The target is the DNA-binding-domain-containing methylated-DNA-[protein]-cysteine S-methyltransferase from Corynebacterium.

Target sequence: MVESLELSDATERVLQACERIPSGCVASYGEVGVQAGLGARQVGRIMREHGHLVCWWRVVRADGSSAVADRARAHWDEEGIAHDGERVDMRAHRFEWDG

Starting minibinder: ESTYNVEYVKGDKVLEIEVVQYDDGNVLIIASKYTKDEKDGNTKRKRMVVTLPKSDKKLSEKEMEKLMKEHSHHMYDFIKDFKDVPPKVVSFSQ

Modelled complex:
């Protein structure tokens, strides 16, 4: 089945916020939400549906955990993001959103 | 993942159309529009996604080009301002 979808403005705001996170850095769903004008739950829904379009492994829970840690670990290793297998070291790798 | 990418430029406006095959076999066409604009430091991007049937075999460059052409009608309103513009960049990565 062929389906087409123009991404909503909310989806674009989330994806573009994620694209601002450089290699070696991470952010929480809540922090992405601040940039996108959405709550963390909305960001999570958007990331589940469209996160594959961006570097989704750079978005984690506030405590550094990820529901997809098993898939993210190789990306974290490649980018030098310190982790214990389940949680990213947020103190070391949290992206500082500037103005 | 494997990608076939075509870039069109009209003044300061850019259209990128990408065919992507992921390692799990999922195939997408992703069209992105933006202005090459350094005025505000943030480029607003609009994206459209066409989801194609999954392919278990690795798609060649020619096959990806064919898919882009065969399915361009799904993106007509999104891409129509570039219809008479020749490609500026064509790339393939596998």
């Amino acid at each position: 089945m062929v389906e087409s979808l123009e991404l909503s403005d909310a989806t674009e705001r989330v994806l573009q916020a994620c694209e601002r996170i450089p290699s070696g850095c991470v952010a929480s769903y809540g922090e992405v939400g601040v940039q996108a004008g959405l709550g963390a739950r909305q960001v999570g829904r958007i990331m589940r549906e469209h996160g594959h379009l961006v570097c989704w492994w750079r978005v984690v829970r506030a405590d550094g955990s990820s529901a997809v840690a098993d898939r993210a670990r190789a990306h974290w290793d490649e980018e030098g993001i310190a982790h214990d297998g389940e949680r990213v070291d947020m103190r070391a790798h949290r992206f500082e959103w500037d103005g | 993942e494997s990608t076939y990418n075509v870039e069109y430029v009209k003044g300061d406006k850019v259209l990128e159309i990408e065919v992507v095959q992921y390692d799990d076999g999922n195939v997408l066409i992703i069209a992105s529009k933006y202005t090459k604009d350094e005025k505000d430091g943030n480029t607003k991007r609009k994206r459209m996604v066409v989801t194609l049937p999954k392919s278990d075999k690795k798609l060649s460059e020619k096959e990806m080009e064919k898919l882009m052409k065969e399915h361009s009608h799904h993106m007509y309103d999104f891409i129509k301002d570039f219809k008479d513009v020749p490609p500026k960049v064509v790339s393939f990565s596998q």

Every structure and binding outcome here is a prediction drawn from a modelled interface, not a measurement.

## Round 1: R47I

R47, on the binder's fourth strand, pairs its backbone with target L7, lies against L7, E12 and L15, and forms salt bridges with E12 and E19. Should R47I go forward? No; predicted binding falls sharply. The binder has no reliable placement, probably because isoleucine lacks the reach and charge to engage those glutamates.

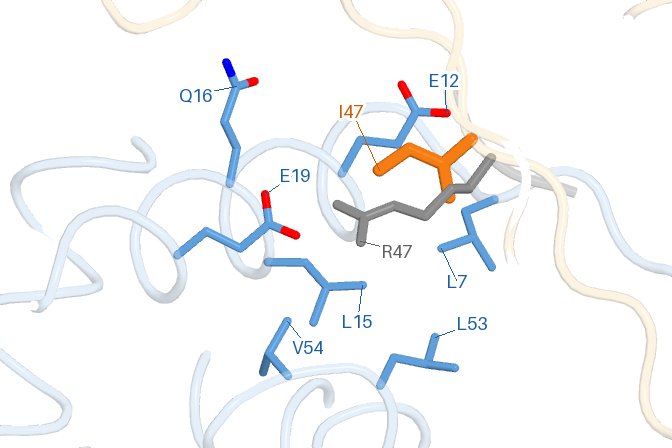
R47I near target L7, E12, L15 and E19, with the old side chain gray, the new one orange and target residues blue. Dashes in these pictures mark polar contacts in a single prediction; the description keeps to bonds found in a majority of the models.

## Round 2: L52Q

Further along that strand, L52 rests against target V2. Does L52Q make a better binder? No, the prediction is a worse one. Glutamine only grazes V2, and its polar amide is probably a poor partner for valine.

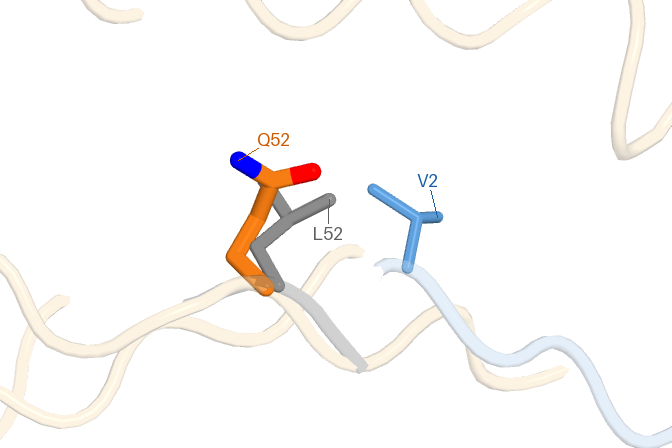
L52Q beside target V2.

## Round 3: R45T

Binder R45 leans on target Q16, with a hydrogen bond involving the backbone. Should R45T be avoided? Not necessarily; it is predicted to be neutral, and the baseline stays. Threonine keeps both interactions, suggesting that they do not require arginine.

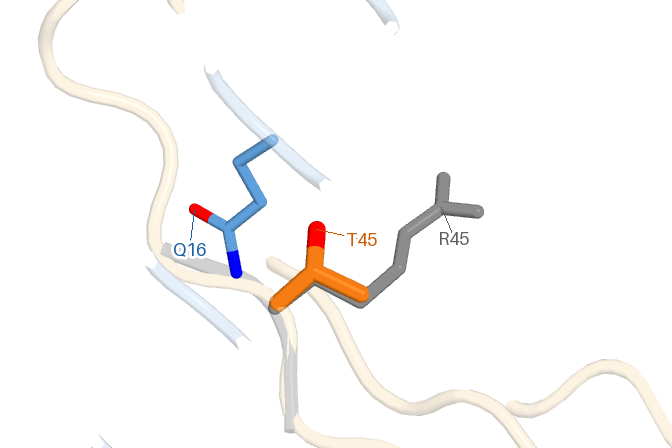
R45T beside target Q16.

## Round 4: L52Y

Say we engineer L52Y into the binder, replacing the leucine against target V2. Gain, loss or no real change? A predicted loss. Tyrosine still meets V2, and binder P53 now rests on target M1. The contacts do not explain the drop, though leucine may simply fit better.

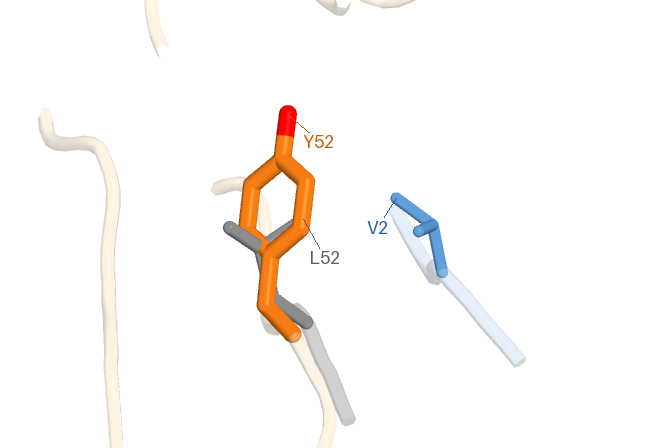
L52Y beside target V2.

## Round 5: R47K and P53A

Binder R47 bridges to target E12 and E19, while P53, in a loop, just brushes M1 and V2. Suppose R47K and P53A are introduced together: what happens to binding? It is predicted to weaken greatly. No dependable complex emerges. Lysine keeps the charge but may miss arginine's broad hydrogen-bonding group, although losing proline could also matter.

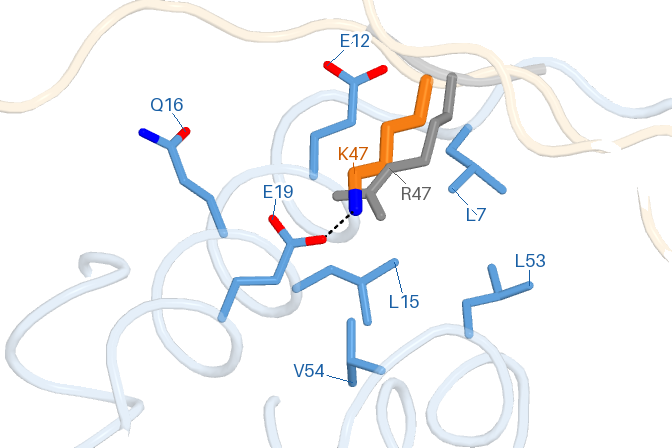
R47K near target L7, E12 and E19.

## Round 6: R47K and P53M

Now R47K comes with P53M, a longer side chain at the loop position skimming target M1 and V2. Does this variant gain or lose affinity against the baseline? It loses heavily in the prediction. Placement is again uncertain. The shared lysine is the natural suspect, but both variants also remove proline.

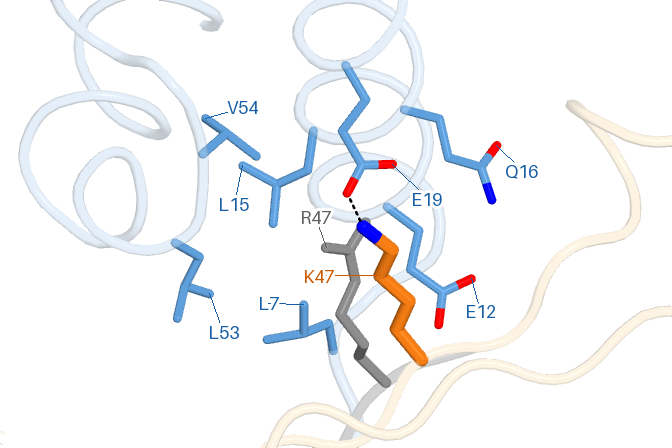
R47K among target L7, E12, L15 and E19.

## Round 7: V49M and V50R

Binder V49 pairs its backbone with target L5 and touches L7; V50 lightly brushes V2, E3 and S4. Should V49M and V50R go forward? No; modelled binding is far weaker. The complex is no longer well defined. Valines favor strands, so replacing both may unsettle the pairing, but their roles cannot be separated.

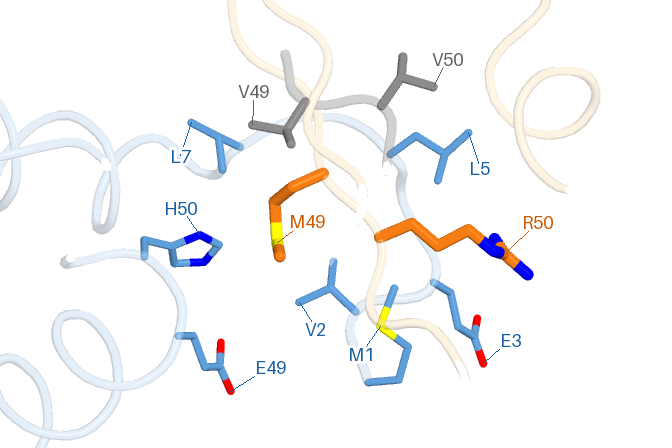
V49M and V50R near target V2, E3, L5 and L7.

## Round 8: H71F and F78L

On the binder's helix, H71 grazes target V2 and F78 rests on E6. Do H71F and F78L make a better binder? No, a worse one, as modelled. F71 settles against V2 and binder K46 gains a salt bridge to E6, but L78 has no lasting contact, and interactions with target Q16 and L15 are lost. Removing the ring over E6 may contribute.

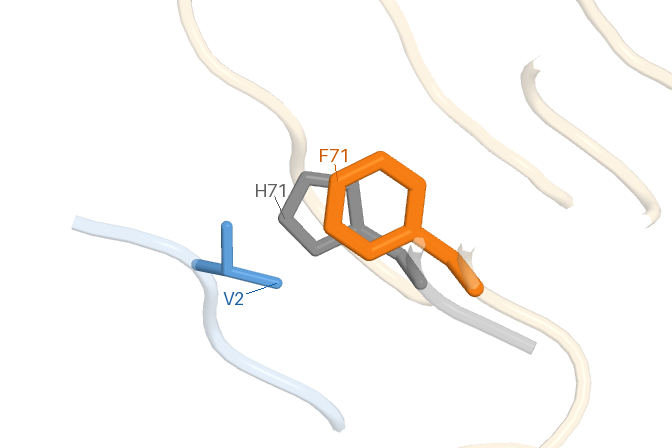
H71F beside target V2.

## Round 9: R45N and R47I

Binder R45 touches target Q16, and R47 bridges to E12 and E19. Should R45N with R47I be avoided? Yes, predicted binding drops steeply. The binder finds no convincing position, as with R47I alone, which is probably explanation enough.

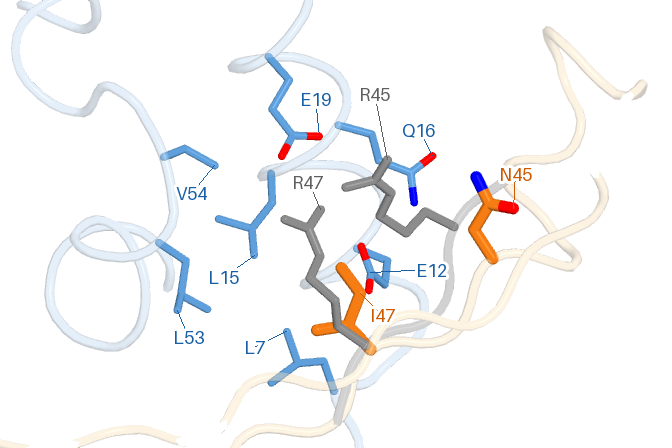
R45N and R47I, laid onto the earlier design's pose, near target E12, Q16 and E19.

## Round 10: Y8G and M48F

Y8, on the binder's first strand, makes no lasting target contact, while M48 lies against target E6. Say we engineer in Y8G and M48F: gain, loss or no real change? A predicted gain, and both enter the baseline. F48 spreads over S4, L5 and E6, while G8 stays out of contact. Binder R45 trades its Q16 hydrogen bond for salt bridges to E12 and E19, and R47 leaves L15. The ring's wider coverage plausibly helps, though this round cannot divide the credit.

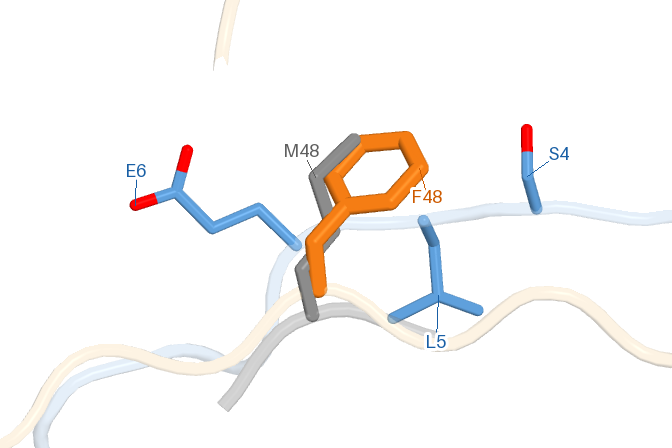
M48F against target S4, L5 and E6.

## Round 11: N42Y and K46E

Binder N42 has a backbone hydrogen bond with target Q16, and K46 a salt bridge with D9. What happens if N42Y and K46E are introduced? Binding is expected to weaken. Y42 rests on Q16, but E46 sits near the like-charged target E6, and binder R45 loses its salt bridges. Repulsion is a likely contributor, though neither substitution is tried alone.

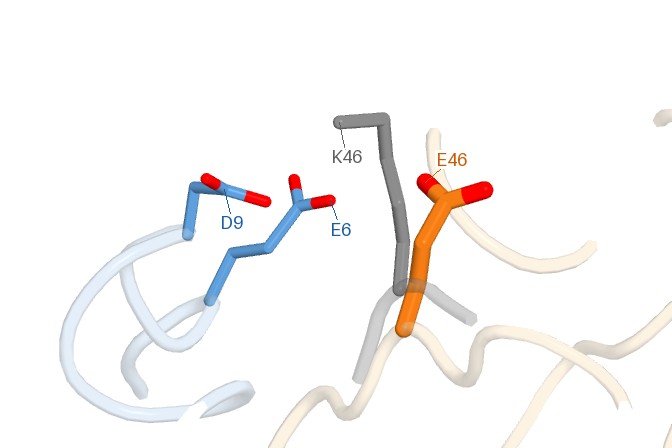
K46E near target E6 and D9.

## Round 12: D12E

The binder's own D12 sits in a loop without sustained target contact. Does D12E gain or lose affinity? It gains predicted affinity and joins the baseline. The glutamate makes no lasting contact either, so the interface offers no explanation.

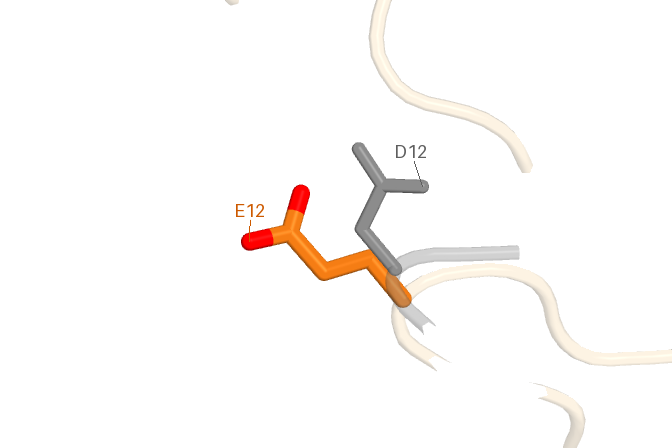
D12E on the binder, with no target residue close enough to be drawn.

## Round 13: G41P

G41, on the binder's fourth strand, has no regular contact with the target. Should G41P go forward? No; it seems to undermine modelled binding. Proline also stays clear, but binder R45 loses its bridges to target E12 and E19 and V50 leaves S4, even as K46 and R47 pick up contacts. Proline's rigid backbone may distort the strand.

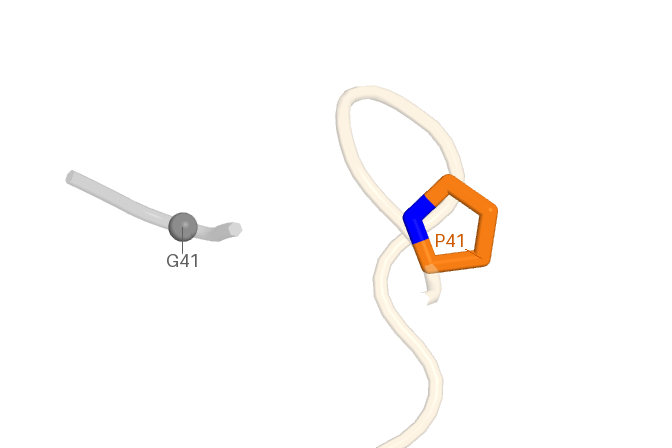
G41P, with the old binder laid onto the new pose and no target residue near enough to draw.

## Round 14: R47L and F48I

Binder R47 now touches target L7 and bridges to E12, while F48 covers S4, L5 and E6. Do R47L and F48I make a better binder? No, a far worse one by prediction. No trustworthy arrangement is found. Leucine cannot form the salt bridge, which echoes R47I, though position 48 changes too.

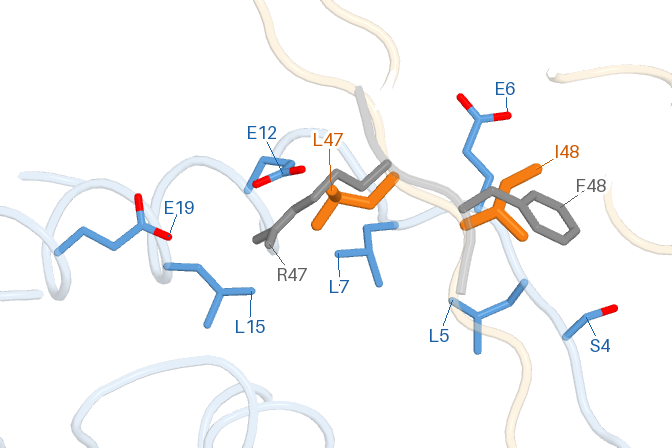
R47L and F48I, laid onto the earlier design's pose, near target S4, L5, E6, L7 and E12.

## Round 15: F48A

Should F48A, which removes the binder's ring over target S4, L5 and E6, be avoided? Yes, computed binding drops a long way. Alanine reaches only E6, binder V50 leaves S4, and R45 loses its bridge to target E12. Polar contacts gained elsewhere apparently cannot replace the missing bulk.

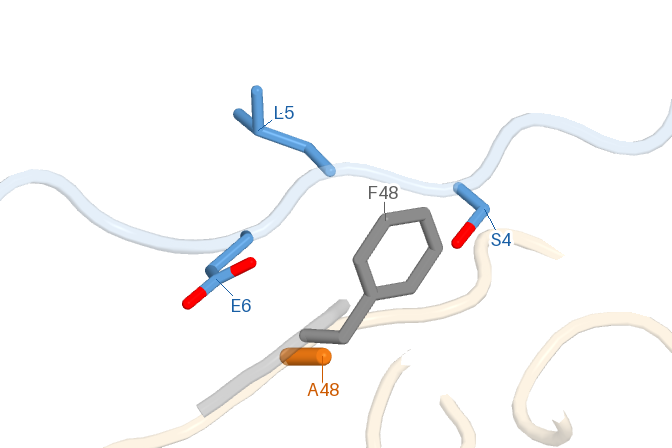
F48A opposite target S4, L5 and E6.

## Round 16: H74N

H74, on the binder's helix, rests against target V2. Say we engineer in H74N: gain, loss or no real change? No real change is predicted, so the baseline keeps histidine. Asparagine only skims V2 and S4, but binder H71 now meets V2, perhaps compensating.

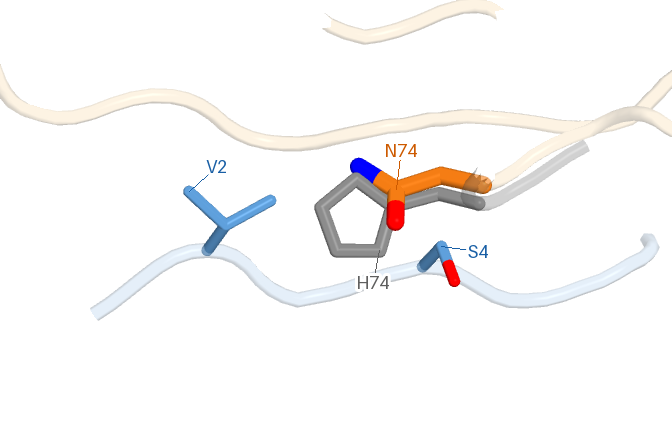
H74N near target V2 and S4.

## Round 17: R47H

Suppose R47H replaces the binder arginine that lies along target L7 and bridges to E12. What happens to binding? It is predicted to weaken greatly. Histidine keeps the backbone pairing, touches L53 and hydrogen-bonds to E12, but both its position and binder R45 lose their salt bridges to E12. A shorter, mostly neutral side chain seems a poor stand-in here.

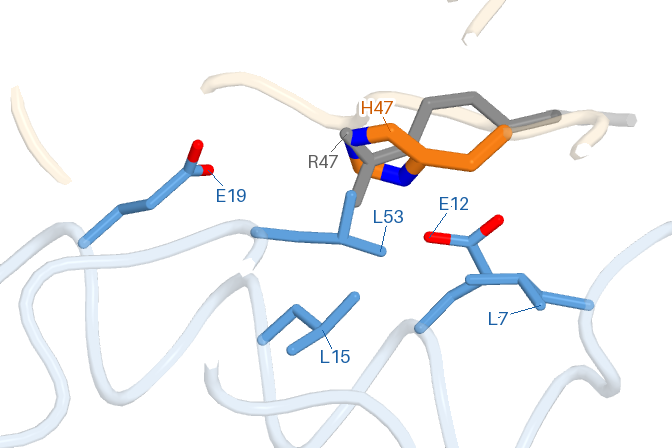
R47H among target L7, E12 and L53.

## Round 18: F48I

Does F48I alone, replacing the binder's ring across target S4, L5 and E6, gain or lose affinity? Neither; predicted affinity is about the same, and F48 stays. Isoleucine still covers S4 and E6, although binder V50 slips off S4. Hydrophobic bulk thus seems to matter more than aromaticity, and R47L becomes the likely cause of the loss in round 14.

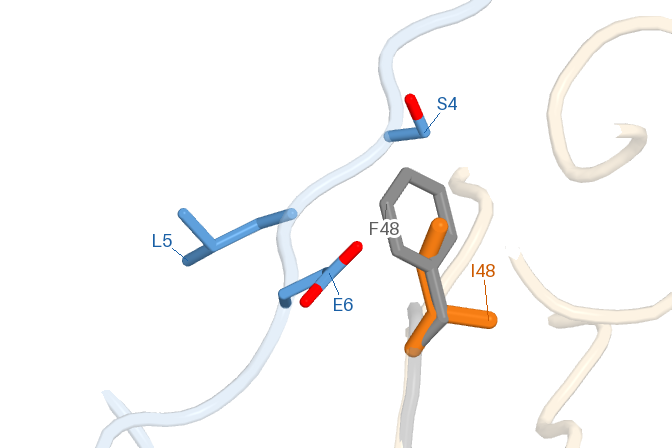
F48I against target S4, L5 and E6.

## Round 19: K46R

In the current baseline, binder K46 only brushes target E6 and E12. Should K46R go forward? Yes; it seems to boost predicted binding, and it is kept. Arginine forms a salt bridge with E6, probably helped by its longer reach and broader charged group.

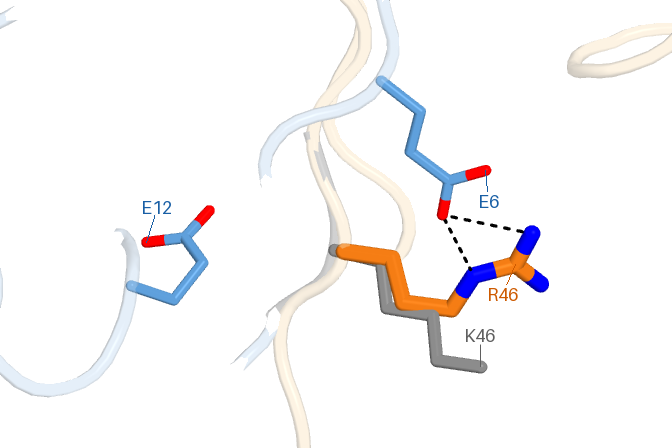
K46R near target E6 and E12.

## What this target wants

The best design carries Y8G, D12E, K46R and M48F. Its interface is modelled with confidence, and its predicted binding is far better than the starting design's.

Final sequence: ESTYNVEGVKGEKVLEIEVVQYDDGNVLIIASKYTKDEKDGNTKRRRFVVTLPKSDKKLSEKEMEKLMKEHSHHMYDFIKDFKDVPPKVVSFSQ

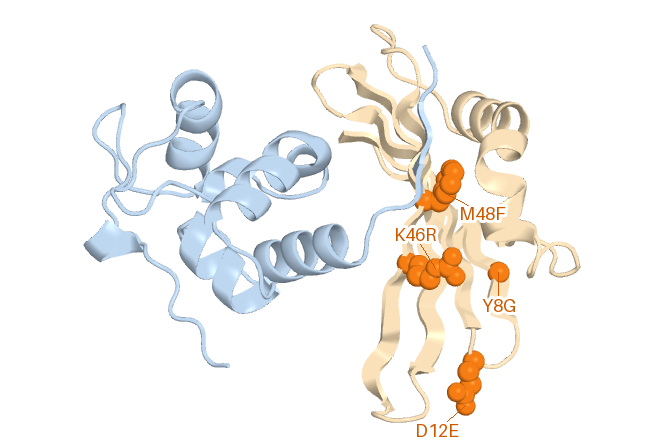
The final complex, with the target pale blue, the binder pale orange and side chains that differ from the start as orange spheres.

The predictions favor a binder strand running along the target's N-terminal strand, with the backbones of binder R47, V49 and T51 paired to target L7, L5 and E3. At one end, they favor positive charge: binder R46 meets target E6, R47 meets E12, and R45 meets E12 and E19. Arginine 47 looks the most important, since every variant replacing it fares far worse, whereas position 45 tolerates threonine in the starting design.

The rest of the strand favors hydrophobic side chains: phenylalanine or isoleucine at 48 over target S4 and E6, and leucine at 52 against V2. The helix adds F78 against target E6 and a more forgiving position 74 near V2.

The predictions argue against alanine at 48, glutamine or tyrosine at 52, and proline at 41. On the weaker evidence of paired substitutions, they also discourage negative charge at 46, replacing the valines at 49 and 50, and giving up F78.